The target is the chi subunit of DNA polymerase III from a Gammaproteobacteria bacterium.

Target sequence: MLQTKFLSAGSSQKEALKYTCEIVSKIFLKDNNYPDVDKIDIRCESANEAEELNELLWTYPEDVLLPHNLTHKNPENVFVEIGYPGSAFGENDKKMLLNLNPDLPNQISEYLYYYQLVIADNSKLRERVATTWQECKSMGLSPSFIDN

Starting minibinder: MERFEMRRNDDGTYDIIMIRDDGTSQTLTLDVTEIDDPDEIRELVREKAEEVLGDGDSPEVQFLVELVTTKIQKRRQ

Every structure here is a prediction, and every statement about binding is computed from those structures rather than measured.

Our first trial puts isoleucine in place of Leu64, which sits on the binder's second helix and touches the target's Leu65. Predicted affinity falls. Isoleucine still reaches Leu65, so the contacts don't explain the loss, and the starting sequence remains the working design.

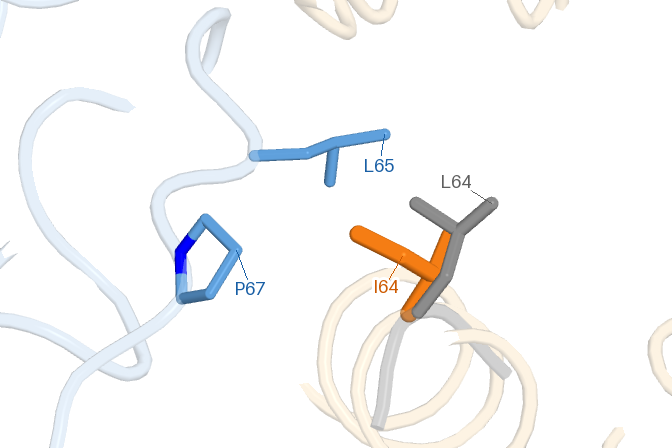
Isoleucine (orange, new) in place of binder Leu64 (gray, old), with target Leu65 and Pro67 in blue. Dashes in these pictures mark polar contacts in a single prediction; a bond that most other predictions lack is treated as absent in the text.

On the same helix, we try aspartate in place of Phe63 and isoleucine in place of Leu67. The phenylalanine lies against target Trp58, Pro67 and His68, the leucine against Trp58, Leu65 and Leu66. This variant is predicted to bind far more weakly and cannot be placed reliably. A charge on this largely nonpolar patch may be costly, though either substitution could be responsible.

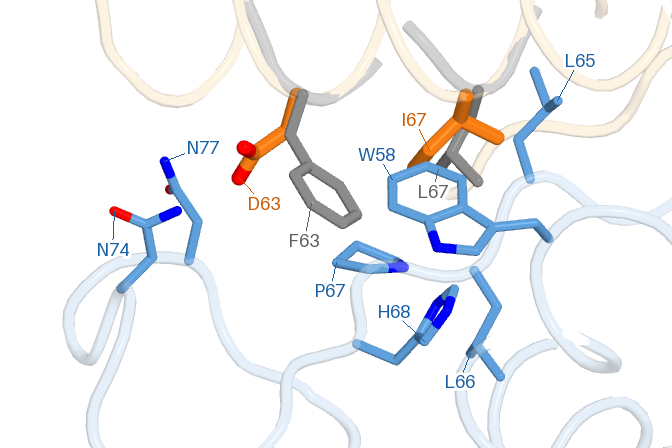
Aspartate and isoleucine in place of binder Phe63 and Leu67, near target Trp58, Leu65 and Pro67.

Now take alanine in place of binder Leu64, beside target Leu65. Predicted affinity drops. Alanine makes no lasting contact, and its neighbors shift: among other changes, binder Phe63 leaves target Trp58 and His68 for Asn77. Leucine's bulk may help seat the helix.

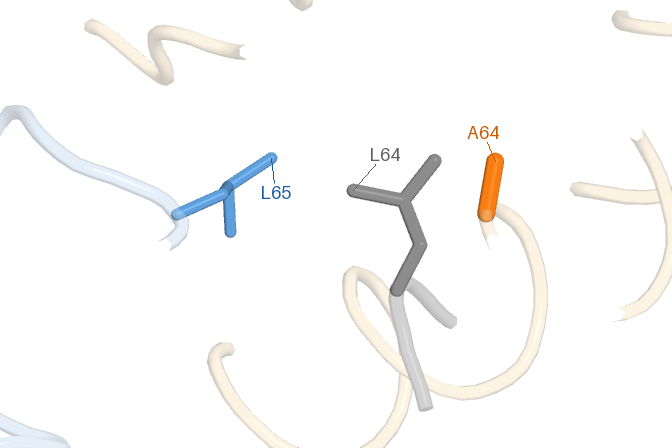
Alanine in place of binder Leu64, with target Leu65.

Next come tyrosine in place of Phe4, on the binder's first strand, and methionine in place of Leu64. Both original residues touch target Leu65, and Phe4 also forms a backbone hydrogen bond with it. The pair is predicted to bind more weakly. Tyrosine preserves both interactions, while methionine loses steady contact, which points toward position 64 without proving it.

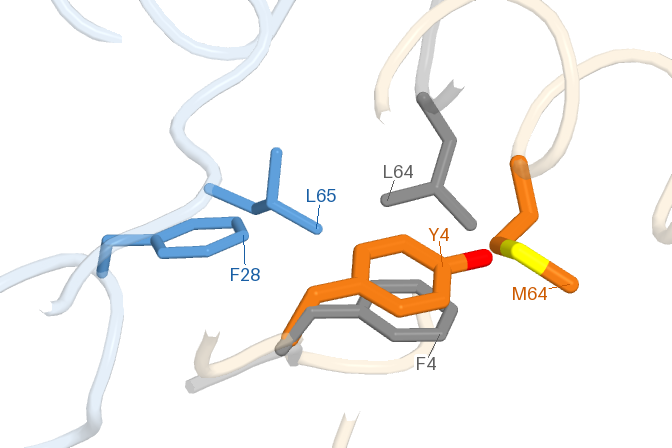
Tyrosine and methionine in place of binder Phe4 and Leu64, with target Phe28 and Leu65.

What about isoleucine in place of Glu2, a binder loop residue that only grazes target Phe28? Predicted affinity falls steeply. Isoleucine grazes Phe28 too, and farther away binder Leu64 loses touch with target Leu65. These small changes hardly account for so large an effect.

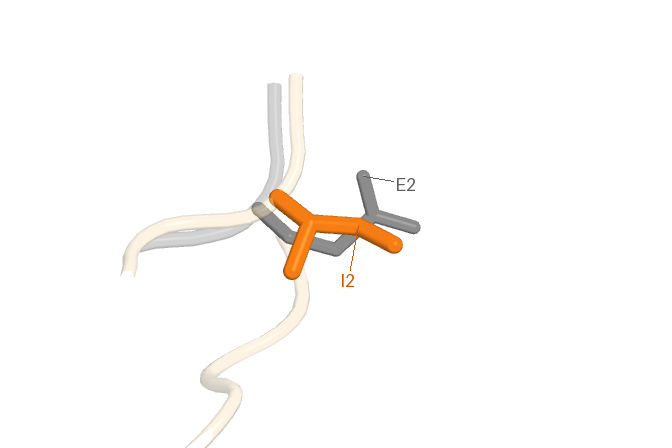
Isoleucine in place of binder Glu2, with no target residue near enough to show.

We turn to tyrosine in place of Met6 and aspartate in place of Lys74. On the first strand, Met6 touches target Leu65 and bonds to the backbone of target Asp63; on the second helix, Lys74 rests against target Thr59. The result is predicted to bind much more weakly. Those contacts survive, and tyrosine adds packing with target Glu62 and Asp63, but binder Leu67 loses target Leu66. The ring may disturb the fit, or aspartate may be unwelcome near an acidic loop.

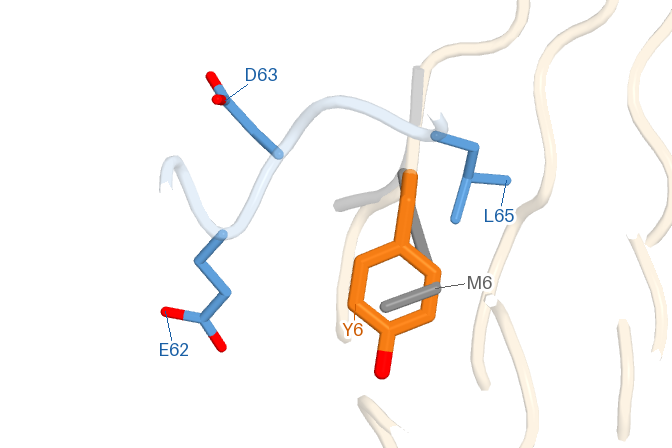
Tyrosine in place of binder Met6, with target Glu62, Asp63 and Leu65.

Consider leucine in place of Arg3 together with arginine in place of Lys71. From the first strand, Arg3 lies across target Phe28, Leu29 and Lys30, close to that lysine's like charge. From the second helix, Lys71 touches target Leu65 and hydrogen-bonds to the target backbone at Pro61 and Val64. Predicted affinity falls sharply, and no dependable bound arrangement emerges. Arginine's broad tip may not fit where lysine's compact amino group meets the backbone.

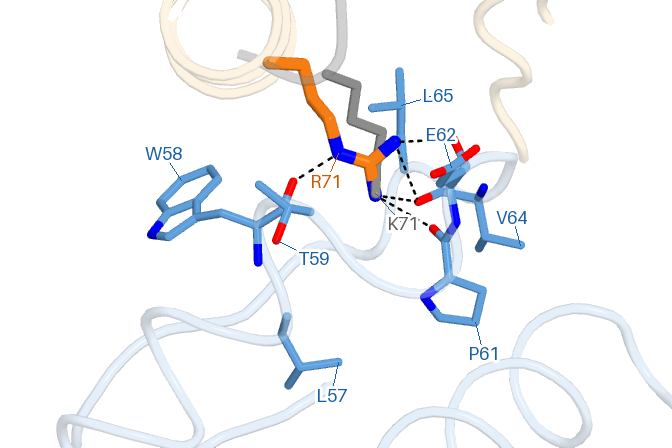
Arginine in place of binder Lys71, near target Pro61, Val64 and Leu65.

At the same two sites, we pair serine in place of Arg3 with arginine in place of Lys71. Again the binder is predicted to bind far more weakly, and its position is uncertain. The shared arginine is a suspect, but both trials also remove Arg3.

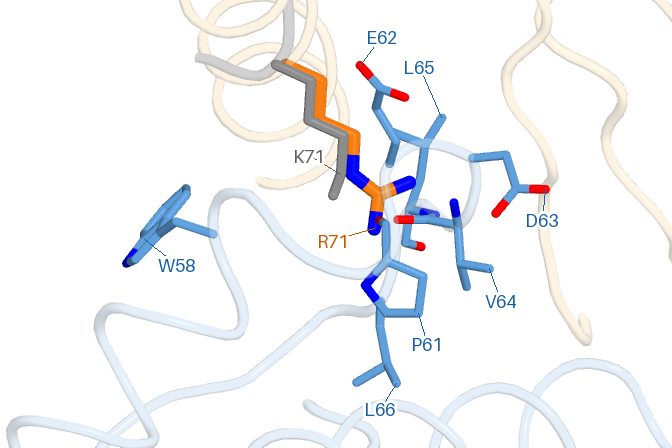
Arginine in place of binder Lys71, overlaid on the earlier design's pose, near target Pro61, Val64 and Leu65.

Here is arginine in place of Leu67, the helix residue nestled among target Trp58, Leu65 and Leu66. There is a large fall in predicted affinity, with no trustworthy placement to inspect. The likely cause is a long, charged side chain forced into a hydrophobic contact.

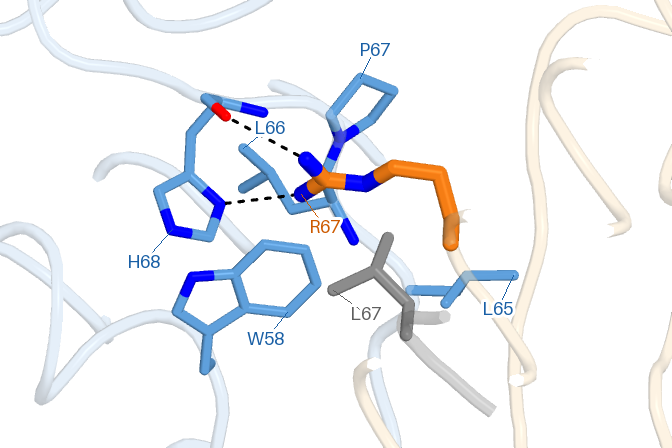
Arginine in place of binder Leu67, with target Trp58, Leu65 and Leu66.

Another trial combines lysine in place of Glu5 with isoleucine in place of Val68. The strand's glutamate touches target Leu29, and the helix's valine touches target Leu65. Predicted affinity rises, and both substitutions enter the working design. Each new residue keeps the same partner. Isoleucine may fill the space beside Leu65 better, and lysine may suit the nearby target Asp63, but we can't divide the credit.

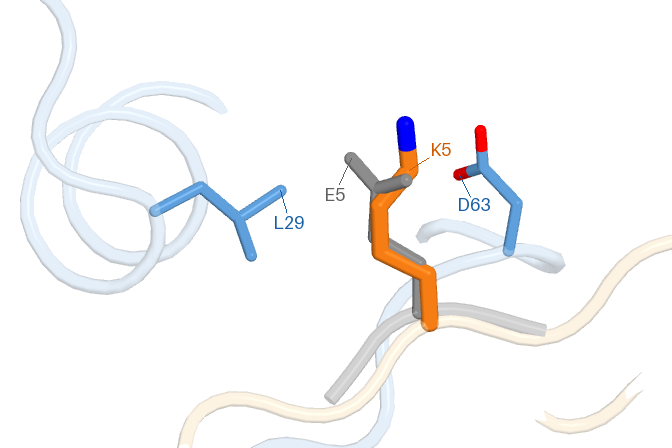
Lysine in place of binder Glu5, with target Leu29 and Asp63.

From there we try tryptophan in place of Arg3 and isoleucine in place of Lys71. In the working design, Arg3 still spans target Phe28 to Lys30, and Lys71 still bonds to the target's loop backbone. This version is predicted to bind much more weakly and has no reliable docked position. Isoleucine's side chain cannot make lysine's hydrogen bonds, although the bulky tryptophan may hurt as well.

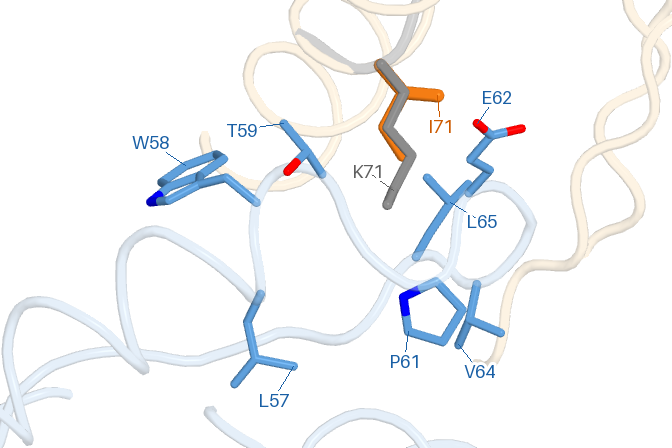
Isoleucine in place of binder Lys71, overlaid on the earlier design's pose, near target Pro61, Val64 and Leu65.

Suppose we put valine in place of Phe63, whose ring meets target Trp58, Pro67 and His68. Predicted affinity falls. Valine merely brushes target Pro67 and Asn77, and binder Glu60 loses a hydrogen bond to Asn77. Valine seems to surrender the ring's packing and offer little in return.

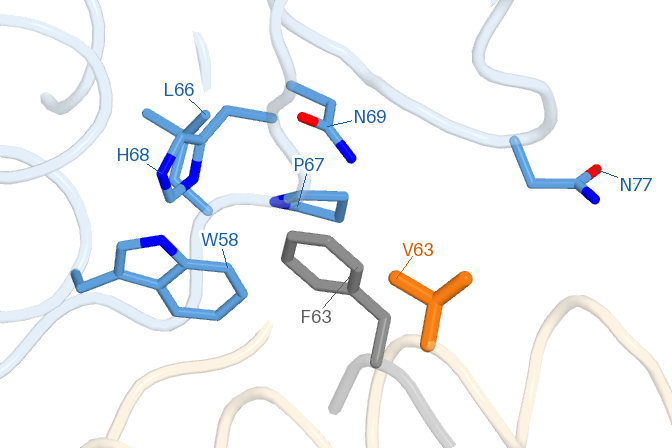
Valine in place of binder Phe63, with target Trp58, Pro67, His68 and Asn77.

Then we have glutamine in place of Glu2, at the fringe of target Phe28, and tyrosine in place of that same Phe63. The variant is predicted to bind more weakly. Glutamine stays peripheral, while tyrosine keeps only Pro67 of the ring's target partners, and binder Glu60 parts from target Asn77. Perhaps the hydroxyl displaces the ring, though position 2 has already proved sensitive.

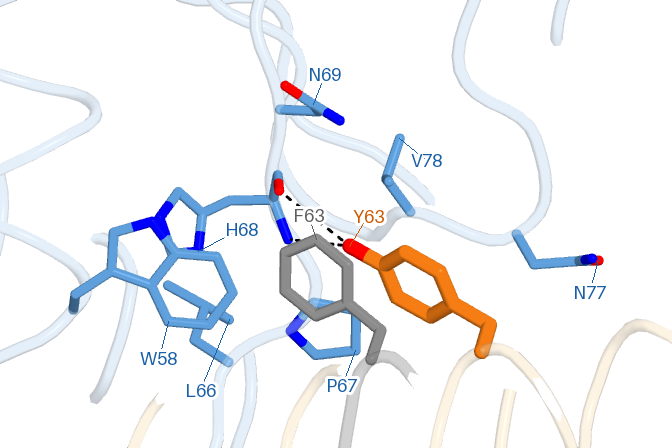
Tyrosine in place of binder Phe63, with target Trp58, Pro67, His68 and Asn77.

Back on the first strand, we test valine in place of Arg3, which contacts target Phe28, Leu29 and Lys30. Predicted affinity goes down. Valine keeps Phe28 and Leu29 but misses Lys30, suggesting that arginine's reach is useful.

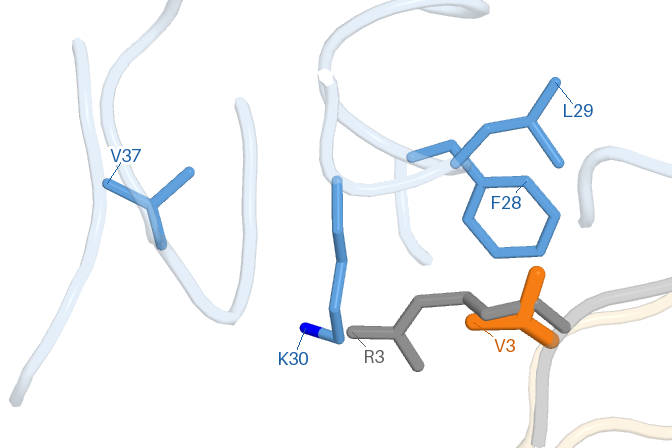
Valine in place of binder Arg3, with target Phe28, Leu29 and Lys30.

And tyrosine in place of Arg3, facing the same patch? This one is predicted to bind far more weakly. Tyrosine has the same partners as valine, so contacts alone don't explain the larger loss. A rigid ring may follow this surface less well than a flexible chain.

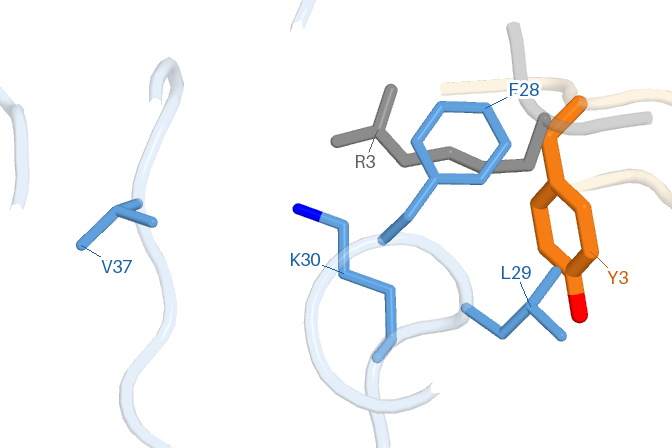
Tyrosine in place of binder Arg3, with target Phe28, Leu29 and Lys30.

Now we put glutamine in place of Phe63, the ring against target Trp58, Pro67 and His68. Predicted affinity is essentially unchanged, and the working design keeps phenylalanine. Glutamine hydrogen-bonds to target Asn77 instead. Elsewhere, binder Met1 and Leu67 gain contacts while Glu60 and Leu64 lose theirs. The new interactions apparently offset the lost ones, so a ring is not essential here.

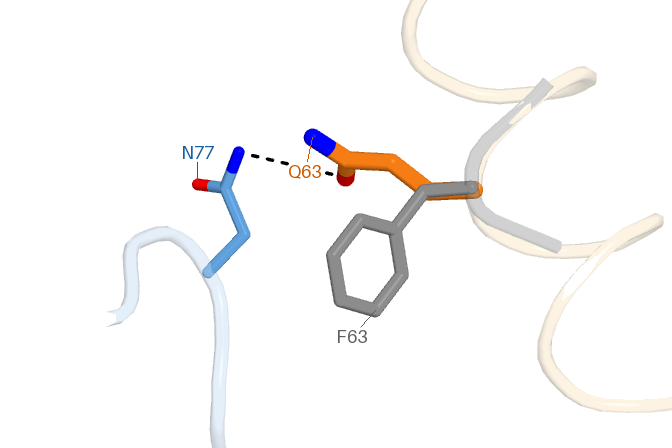
Glutamine in place of binder Phe63, with the old binder overlaid on the new pose, beside target Asn77.

Farther along the helix, we try tyrosine in place of Ile68, which presses against target Leu65. Predicted affinity falls a long way. Tyrosine scarcely reaches Leu65, binder Phe63 loses target Trp58, and binder Glu60 loses target Asn77. The ring is probably too large for this space and shifts the helix.

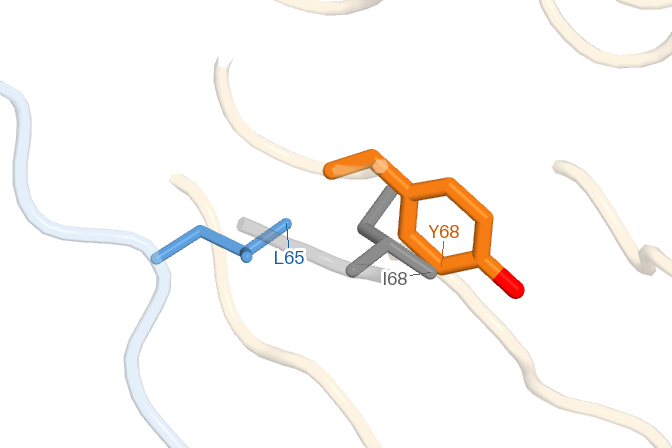
Tyrosine in place of binder Ile68, with target Leu65.

Take arginine in place of Thr70, a helix residue resting on target Trp58. The binder is predicted to bind more tightly, and the substitution joins the working design. Arginine keeps the Trp58 contact and adds a salt bridge to target Glu55. Its hydrocarbon stem can lie along the ring while its charged tip reaches the acid, which plausibly explains the gain.

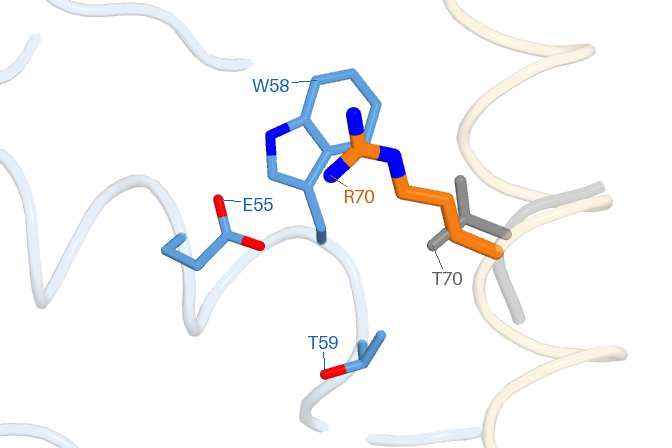
Arginine in place of binder Thr70, with target Glu55, Trp58 and Thr59.

On that background, we put tryptophan in place of Ile68, still against target Leu65. Predicted affinity falls heavily. Tryptophan does touch Leu65, but binder Leu64 no longer does, and binder Glu60 comes close to the like charge of target Glu76. As with tyrosine, excess bulk probably upsets the surrounding fit.

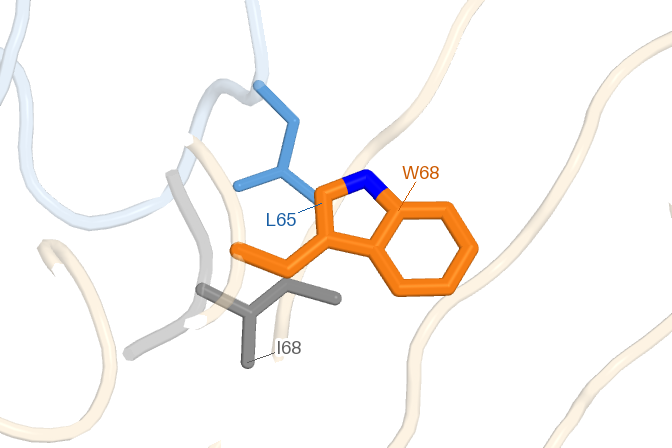
Tryptophan in place of binder Ile68, with target Leu65.

The best design overall therefore carries lysine in place of Glu5, isoleucine in place of Val68 and arginine in place of Thr70. It is predicted to bind far more tightly than the starting minibinder, and its interface is modelled with confidence.

Final sequence: MERFKMRRNDDGTYDIIMIRDDGTSQTLTLDVTEIDDPDEIRELVREKAEEVLGDGDSPEVQFLVELITRKIQKRRQ

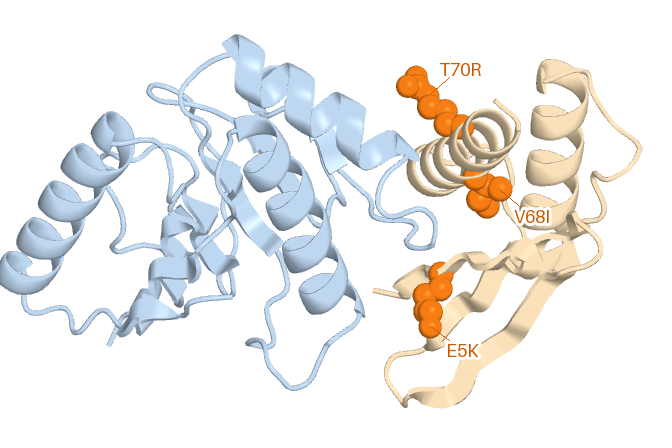
The final complex, with the target pale blue, the binder pale orange and its substituted Lys5, Ile68 and Arg70 as orange spheres.

So what does this target want? The predictions favor a snug hydrophobic enclosure for its Leu65, built from binder Phe4, Met6, Ile16, Leu64, Leu67 and Ile68. The target loop around that leucine is held through its backbone, by main-chain hydrogen bonds from binder positions 4 and 6 and by Lys71. Around this core, the favored design uses long, basic side chains: Arg70 covers target Trp58 and pairs with Glu55, Arg75 pairs with target Glu62, and Arg3 stretches across target Phe28 to Lys30. Binder position 63 accepts either phenylalanine for packing or glutamine for hydrogen bonding.

On the binder, the predictions argue against large aromatics at 68, arginine at 67, valine at 63, valine or tyrosine at 3, and isoleucine at 2. They also favor leaving Leu64 alone, and probably Lys71, although that lysine is only ever replaced together with Arg3.